Fitting a minibinder to a phosphopantetheinyl transferase

How does a small helical protein grip a surface made largely of loops? That is the problem at this site on a 4'-phosphopantetheinyl transferase from Bacillota. Greasy side chains lie among charged groups and backbone atoms that ordinarily bond to water. A binder has to cover the former without leaving the latter buried and unpaired.

The target sequence, which may be one domain of the enzyme: MKMQNRSVYIDALEAIRSEDIFKITLCCCFFSCKEDYEEIIQHLHPQERDYYDTLAFEKRIRSYLLGRLVAKQAIAALTGEKILTHINIQYGIFKQPIVVSDKQNIQVSITHCDDFGAAIAFPEAHPMGIDIEKINPRIADVLKRQITEAEEERIHSSVLSYELGLTLLWTAKEALSKVLKTGLMTPFEVFEISKIEPHDNYIMCYYKNFAQYRVISFTIANYMCSIAHPLKSELSFDIQCLKEKFGV

The starting binder, 92 residues long: SVERKFRDAVKILRELIDIFKEDNDEEFLRLGSELVKALQNKDEEKFEKTYEETRKVAEKSPDEQWKYFMIFLKPLAKPVREIFEEYRRERQ

Here is the predicted structure of the unmutated complex.
Amino acid sequence: MKMQNRSVYIDALEAIRSEDIFKITLCCCFFSCKEDYEEIIQHLHPQERDYYDTLAFEKRIRSYLLGRLVAKQAIAALTGEKILTHINIQYGIFKQPIVVSDKQNIQVSITHCDDFGAAIAFPEAHPMGIDIEKINPRIADVLKRQITEAEEERIHSSVLSYELGLTLLWTAKEALSKVLKTGLMTPFEVFEISKIEPHDNYIMCYYKNFAQYRVISFTIANYMCSIAHPLKSELSFDIQCLKEKFGV
Amino acid sequence: SVERKFRDAVKILRELIDIFKEDNDEEFLRLGSELVKALQNKDEEKFEKTYEETRKVAEKSPDEQWKYFMIFLKPLAKPVREIFEEYRRERQ
């Protein structure tokens, strides 16, 4: 199911690698009010509810609920599970999300910024990572510190505005760090982008030190979204449809 | 559970080894295998000895594969030590 009601978007993707086809699901959601968050509580697995009950700060509660909604929707669509409370997402040894299941090798990558959440569900054999970030000139100095001189030159020699380029590199590095799990604790210079390849409605980037991966990036409203995936895979992704759902 | 945590650590370590391994570097393959076996056997002493040996080899190696492997292996050591501590408490 590709289009949702006005606040939730779910898209079934295929990743094609030689003779293998991997089914993947992307879920994106903008929440607009407190009631949107409160509705999610009833969909929590008992173990997720136990964790929810330990949270005290509203911002953390909202980010948890938004992340669980988009993750559960992506997993449900991928696996055919009809009951969201049956989906149990816990934290691994690096605090990464883990789908608890004895029968399925499905995992999930989760991201949010403000009230915009996204998750991608994928088979373990086809690892992926997703990140979103608001394009914001006021944090350019912070983002600049996370890129190399070579990367800064690549932005300047590209058609991208500086702020867009910085946000692109940041989200691309965050997306790969989620694929690698331990990467969240490594210097971001390790994730250096070696090539920025703009297209009509997305940007493809390649990594200097991790040639087995690449990242597809695109804007949704005033956010940059990056999805890291295996280099050899071609994604059947209707980016224009997703952009129209949220970008207008 | 402690068992699931060991399995998670083994899976992550194997992925790291696969990313950085080279078929003609027998020392890398040996140390990577010994790290995995230490986690599978829940052998804390073997893990620490093998980790320290790996760190020393990486310090002396001119090869970037060793440098990058250690950059990702080092953050794994802390959660692994916590798993071993939890394992000891459960067996007491």

All structures and effects described here come from computation, and none from experiment.

The binder initially presents two helices. Helix 1 runs from the target's I93 and F94, past K181, to F210, with binder K11 and E15 forming salt bridges to target E124 and K181. Helix 4 also reaches F94 and F210, and covers the target's M185, T186 and V190. Each variant is built on and compared with the reference, the best design so far. Replacements always refer to the binder.

Q: What happens with I71R, in helix 4?

A: The variant ranks worse and is dropped. I71 rests against the target's V190, whereas the arginine version yields no reliable bound structure to inspect. A long, charged side chain is plausibly a poor partner for valine.

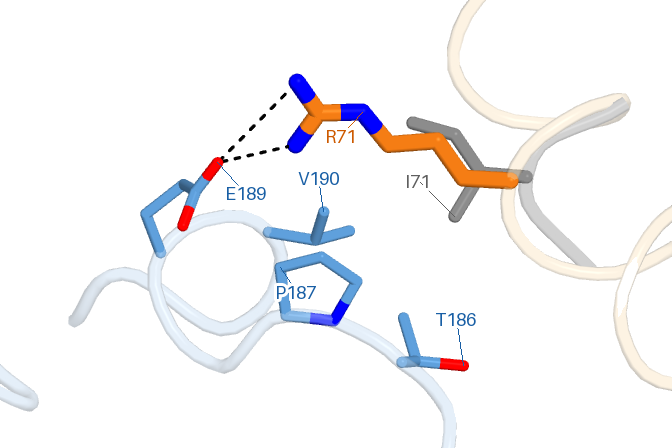
I71R near target T186, P187, E189 and V190, with the old side chain gray, the new one orange and target residues blue. Here and below, any dashes link polar atoms that lie close in one sampled model; some don't hold up in repeat predictions, and the text doesn't count them.

Q: What does L16W do in helix 1?

A: The modelled interface improves greatly. L16 only grazes the target's T182, while W16 lies against both F94 and T182 and forms a hydrogen bond to the target backbone at L180. Tryptophan seems suited to this mixed spot because it combines a broad nonpolar ring with an NH donor. Binder F72 loses touch with target V190, and binder P79 with target I93, but the variant becomes the reference.

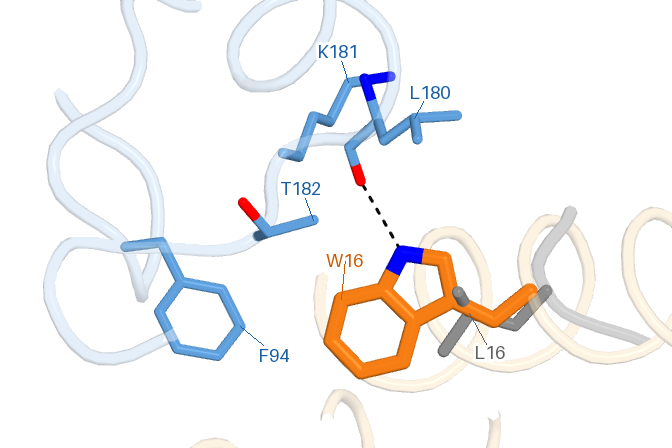
L16W with target F94, L180, K181 and T182.

Q: How does I12L, a turn earlier in helix 1, fare?

A: Its predicted effect is negative, so I12 stays. Both isomers touch the target's I93, F94 and K181. However, binder D8 loses its hydrogen bond to target Q96, and binder P79 leaves F94. Moving the side-chain branch may be enough to shift the neighbours.

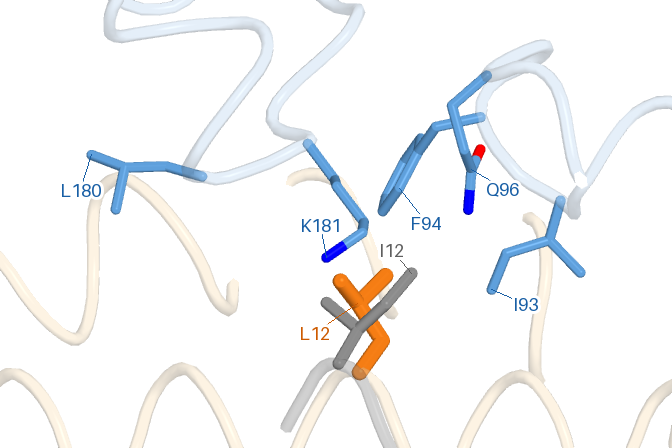
I12L with target I93, F94, Q96, L180 and K181.

Q: What about D8V in helix 1 together with P79Y in helix 4?

A: The pair ranks far worse and is discarded. In the reference, D8 touches the target's I93 and hydrogen-bonds to its backbone and to Q96, while P79 sits on target F94. The variant cannot be placed with confidence. Valine has no polar side-chain atoms and tyrosine needs much more room than proline, so either could be responsible.

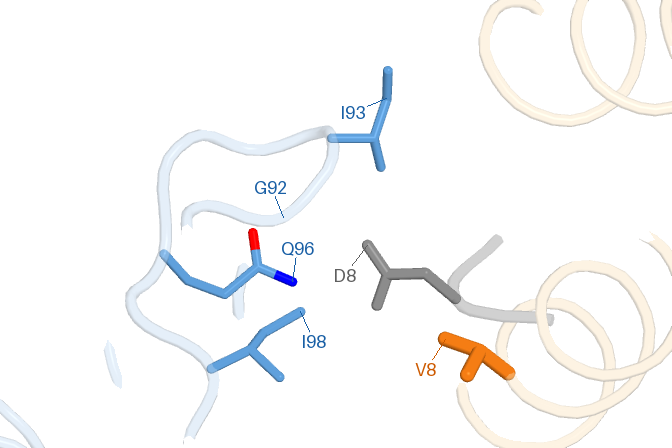
D8V with target G92, I93, Q96 and I98.

Q: What follows from L76V in helix 4?

A: The modelled interface deteriorates sharply, and L76 remains. Valine still reaches the target's F94, as leucine does, but binder D8 and I12 no longer rest on target I93. A shorter side chain may let the binder settle differently around this loop, with consequences for the other helix.

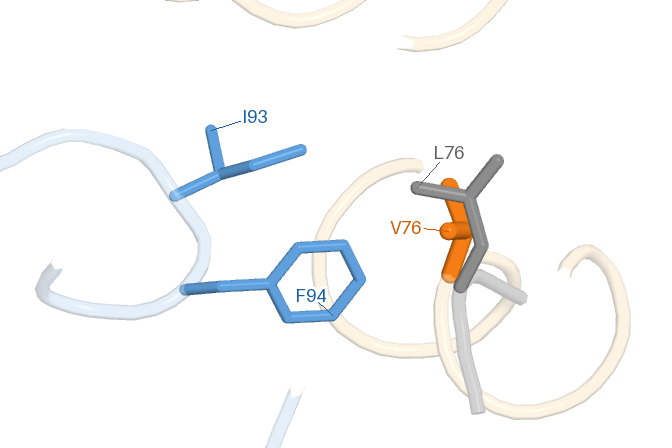
L76V with target I93 and F94.

Q: How does Y68L in helix 4 compare?

A: It ranks better and joins W16 in the reference. Y68 touches the target's V190 and N209 and hydrogen-bonds to N209, whereas leucine keeps only the nonbonded contact with N209. These losses do not explain the gain, though they show that a hydrogen bond in a model is not always worth preserving.

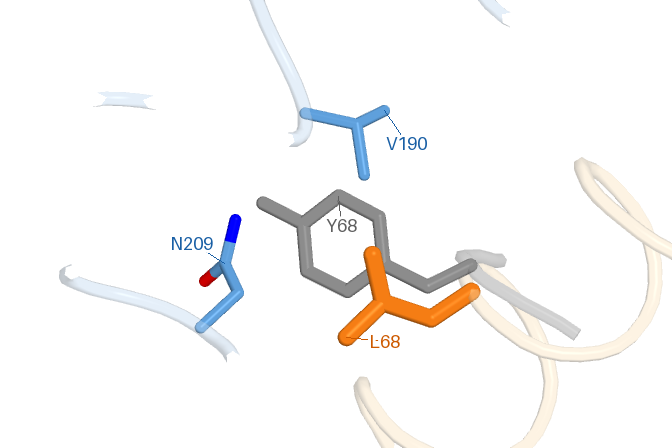
Y68L with target V190 and N209.

Q: What is the effect of F72Y, also in helix 4?

A: It is expected to reduce affinity greatly, so F72 is kept. Phenylalanine nestles among the target's L180, T182, T186, F191 and F210. Tyrosine retains most of these but loses F191, and binder P79 returning to target I93 does not compensate. The likely problem is a hydroxyl pushed into a snug, mostly nonpolar pocket with no bonding partner.

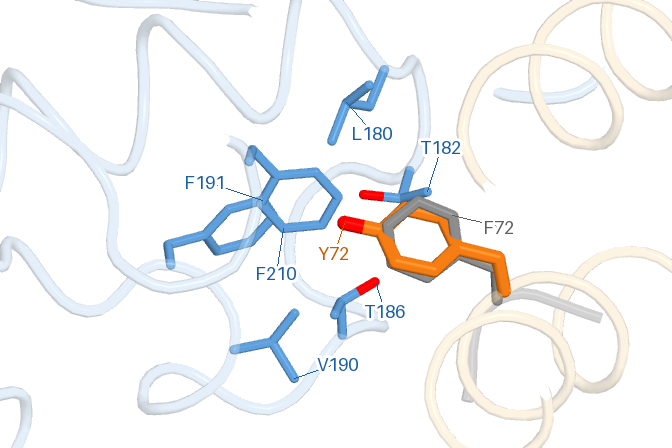
F72Y with target L180, T182, T186, V190, F191 and F210.

Q: What happens with W16L, now that L68 is present?

A: The predicted effect is negative, and W16 stays. Leucine only brushes the target's L180 and T182, giving up tryptophan's contact with F94 and its backbone hydrogen bond. Binder I71, F72 and P79 pick up target T186, V190 and I93 respectively, which apparently cannot make up for the ring.

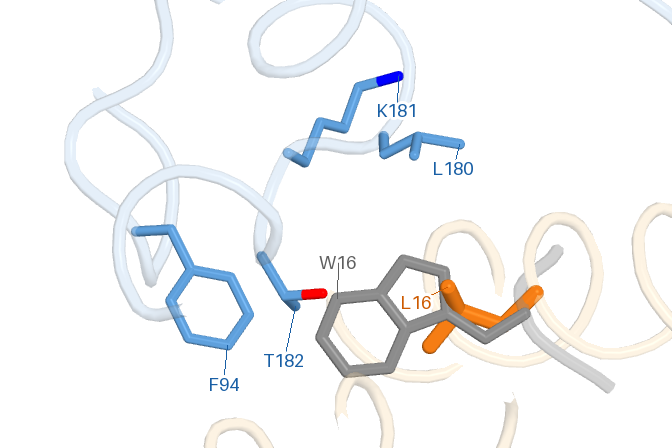
W16L with target F94, L180, K181 and T182.

Q: What comes of combining D8E in helix 1 with L76F in helix 4?

A: The ranking is essentially unchanged, and neither is adopted. E8 preserves aspartate's hydrogen bonds to the target's I93 backbone and Q96, and extends to G92 and I98. F76 meets target F94 as leucine does, and binder I83 gains a contact with I93. The chemistry is conserved at both positions, and the added contacts bring no evident benefit.

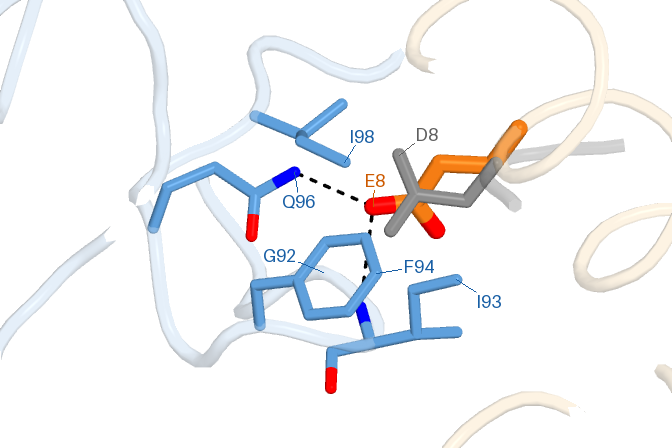
D8E with target G92, I93, F94, Q96 and I98.

Q: And L76F by itself?

A: The predicted effect is neutral, so the reference keeps leucine. The ring touches the target's I93 as well as F94, while binder I71 loses target V190. Alongside L76V, this suggests that position 76 needs at least leucine's reach and gains little from more bulk. It also implies that D8E makes little difference in the preceding pair.

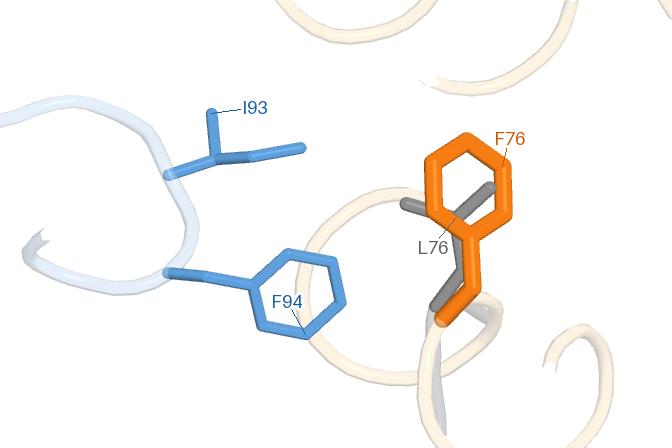
L76F with target I93 and F94.

Q: How do I19P and F20Q fare together in helix 1?

A: The modelled interface deteriorates badly, and both are rejected. I19 and F20 lie against the target's F210, but neither new residue holds a lasting contact with the target. Further away, binder K5 leaves target I93, and binder P79 trades F94 for I93. Proline can disrupt a helix and glutamine is a polar substitute for an aromatic ring, but their effects cannot be separated here.

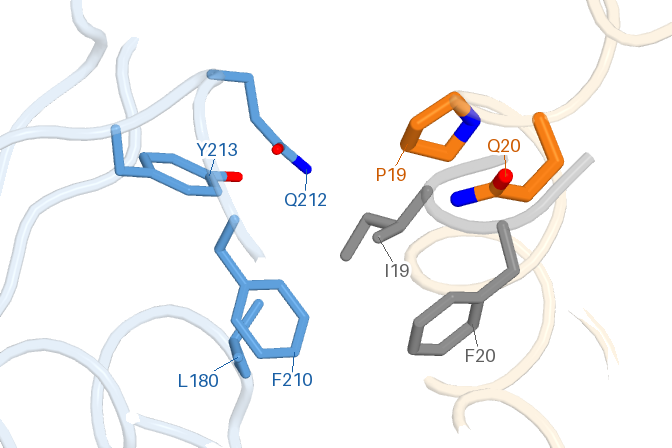
I19P and F20Q with target L180, F210, Q212 and Y213.

Q: What does S33A do in helix 2?

A: The variant ranks about level with the reference and is not retained. Neither serine nor alanine makes a persistent contact with the target, which fits the lack of effect.

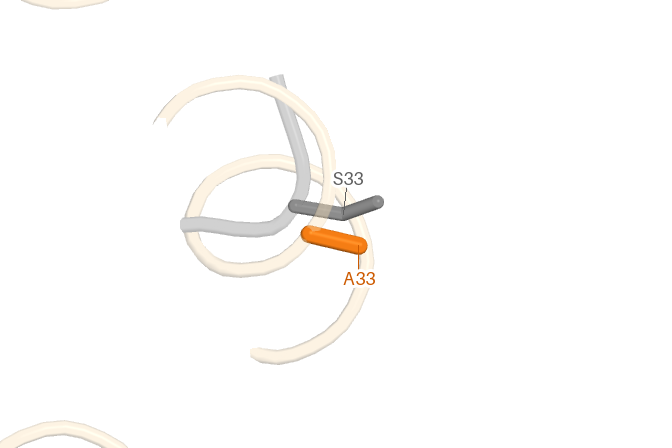
S33A, with no target residue close enough to draw.

Q: What about A9W in helix 1?

A: The predicted effect is strongly negative, so A9 stays. Alanine hardly reaches the target's I93, while tryptophan presses on I93 and F94. Meanwhile binder D8 loses its hydrogen bond to target Q96, and binder P79 loses F94. The ring probably wedges into too small a space and displaces existing interactions.

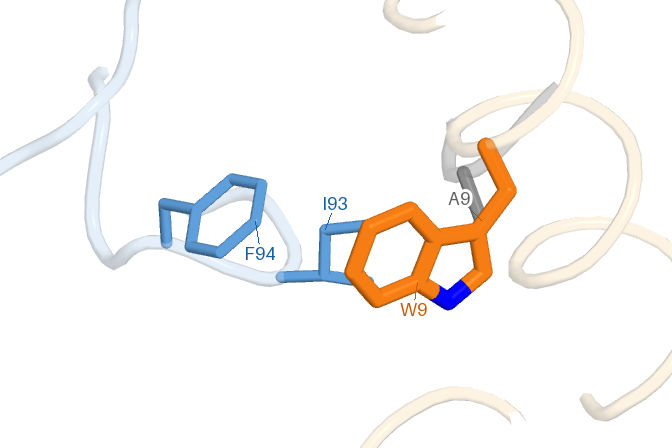
A9W with target I93 and F94.

Q: What happens when R4S and I19V are combined in helix 1?

A: The pair is expected to enhance affinity, and both enter the reference. Position 4 has no sustained target contact before or after. V19 keeps isoleucine's contact with the target's F210, and its backbone now hydrogen-bonds to target Q212. Binder L68 also comes to rest on target V190. The smaller valine may allow a closer approach, but without either replacement tested alone, the credit belongs to the pair.

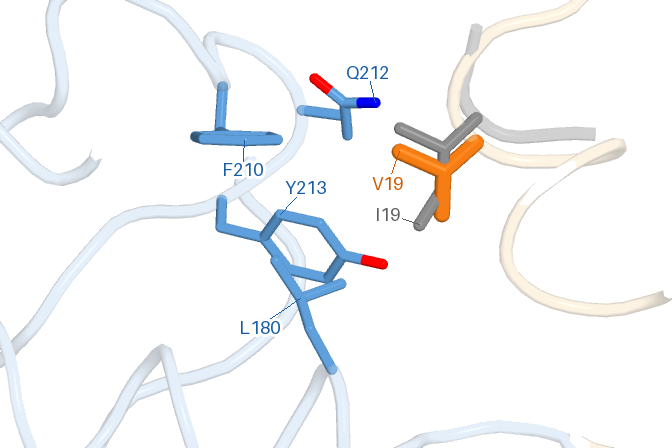
I19V with target L180, F210, Q212 and Y213.

Q: How does G32S in helix 2 compare?

A: The modelled interface is about as good as before, and glycine remains. Like its neighbour at 33, this position stays clear of the target with either residue, so a small polar side chain has nothing there to engage.

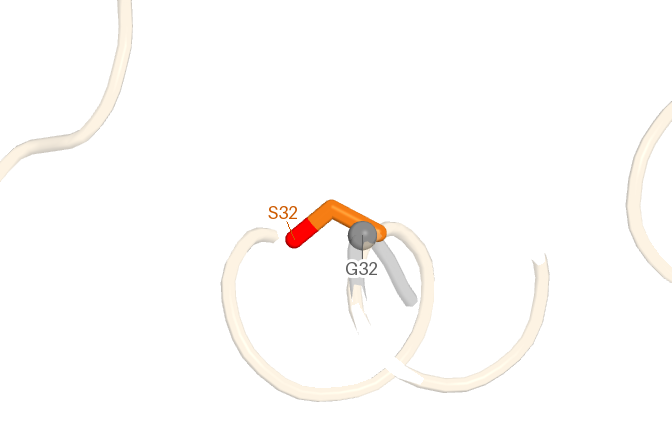
G32S, with no target residue near enough to show.

Q: What is the effect of A9R in helix 1?

A: It ranks far worse and is set aside. Arginine leans on the target's I93, which alanine only skims, but binder K5 and D8 lose their contacts with that residue, including D8's hydrogen bond to its backbone. Binder V19 gains target L180, to little avail. Since tryptophan and arginine differ so much chemically, size is the likeliest shared problem.

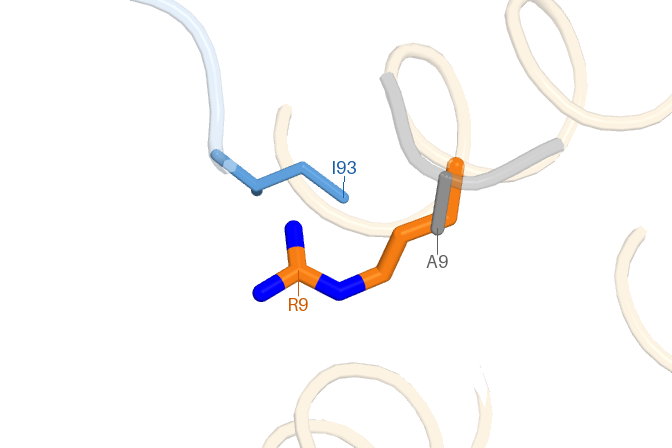
A9R with target I93.

Q: What does W16L do with S4 and V19 in place?

A: It is expected to reduce affinity substantially, so tryptophan is retained. Leucine loses the target's F94 and the hydrogen bond to L180, leaving only a faint touch on T182. Binder L68 also leaves target V190. New contacts from binder K11, I71 and F72 to target E124, T186 and G183 respectively do not offset this. The preference for tryptophan thus holds in every background tried.

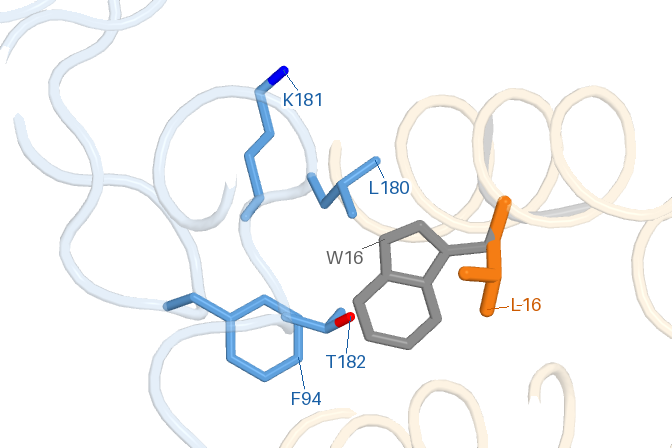
W16L with target F94, L180, K181 and T182.

Q: What comes of V19A in helix 1?

A: The modelled interface deteriorates, and V19 stays. Alanine keeps both the contact with the target's F210 and the backbone hydrogen bond to Q212, so the partners alone do not explain the drop. A single methyl group may simply cover too little of the aromatic ring.

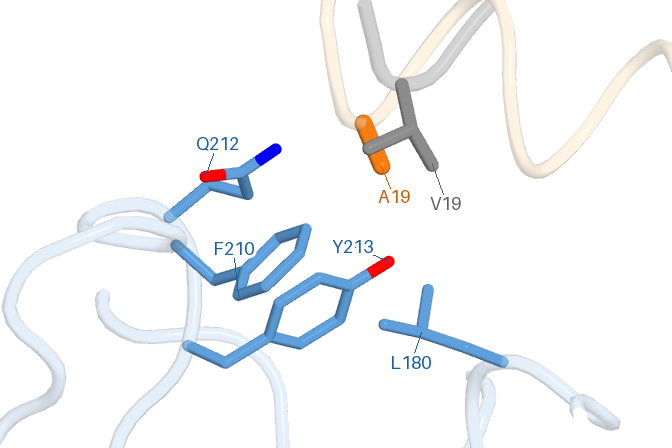
V19A with target L180, F210, Q212 and Y213.

The best design overall carries R4S, L16W, I19V and Y68L. It ranks far better than the starting binder, and its interface is predicted with confidence.

Its sequence: SVESKFRDAVKILREWIDVFKEDNDEEFLRLGSELVKALQNKDEEKFEKTYEETRKVAEKSPDEQWKLFMIFLKPLAKPVREIFEEYRRERQ

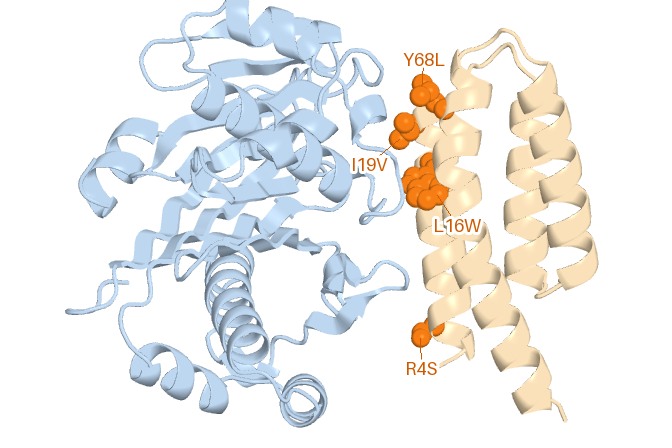
The final complex, with the target pale blue, the binder pale orange and side chains that differ from the start as orange spheres.

What does this target want from a binder? The predictions favor an interface built around W16, which spans the target's F94 and T182 while bonding to the L180 backbone, and F72, which fills the pocket lined by L180, F191 and F210. Around the target's I93 and F94, they favor isoleucine at binder position 12, leucine or phenylalanine at 76, and a small alanine at 9. An acidic residue at 8, aspartate or probably glutamate, supplies hydrogen bonds to that loop, while binder K11 and E15 keep their untested salt bridges.

Near the target's V190, N209 and F210, the predictions favor nonpolar binder residues: leucine at 68, isoleucine at 71, and valine at 19 (adopted along with S4) beside F20. They argue against bulk at 9, a hydroxyl on the ring at 72, arginine at 71, leucine at 12 or 16, and trimming 76 to valine or 19 to alanine, as well as the pairs D8V with P79Y and I19P with F20Q. In these models, an extra contact is a poor bargain when it displaces those already holding the loops.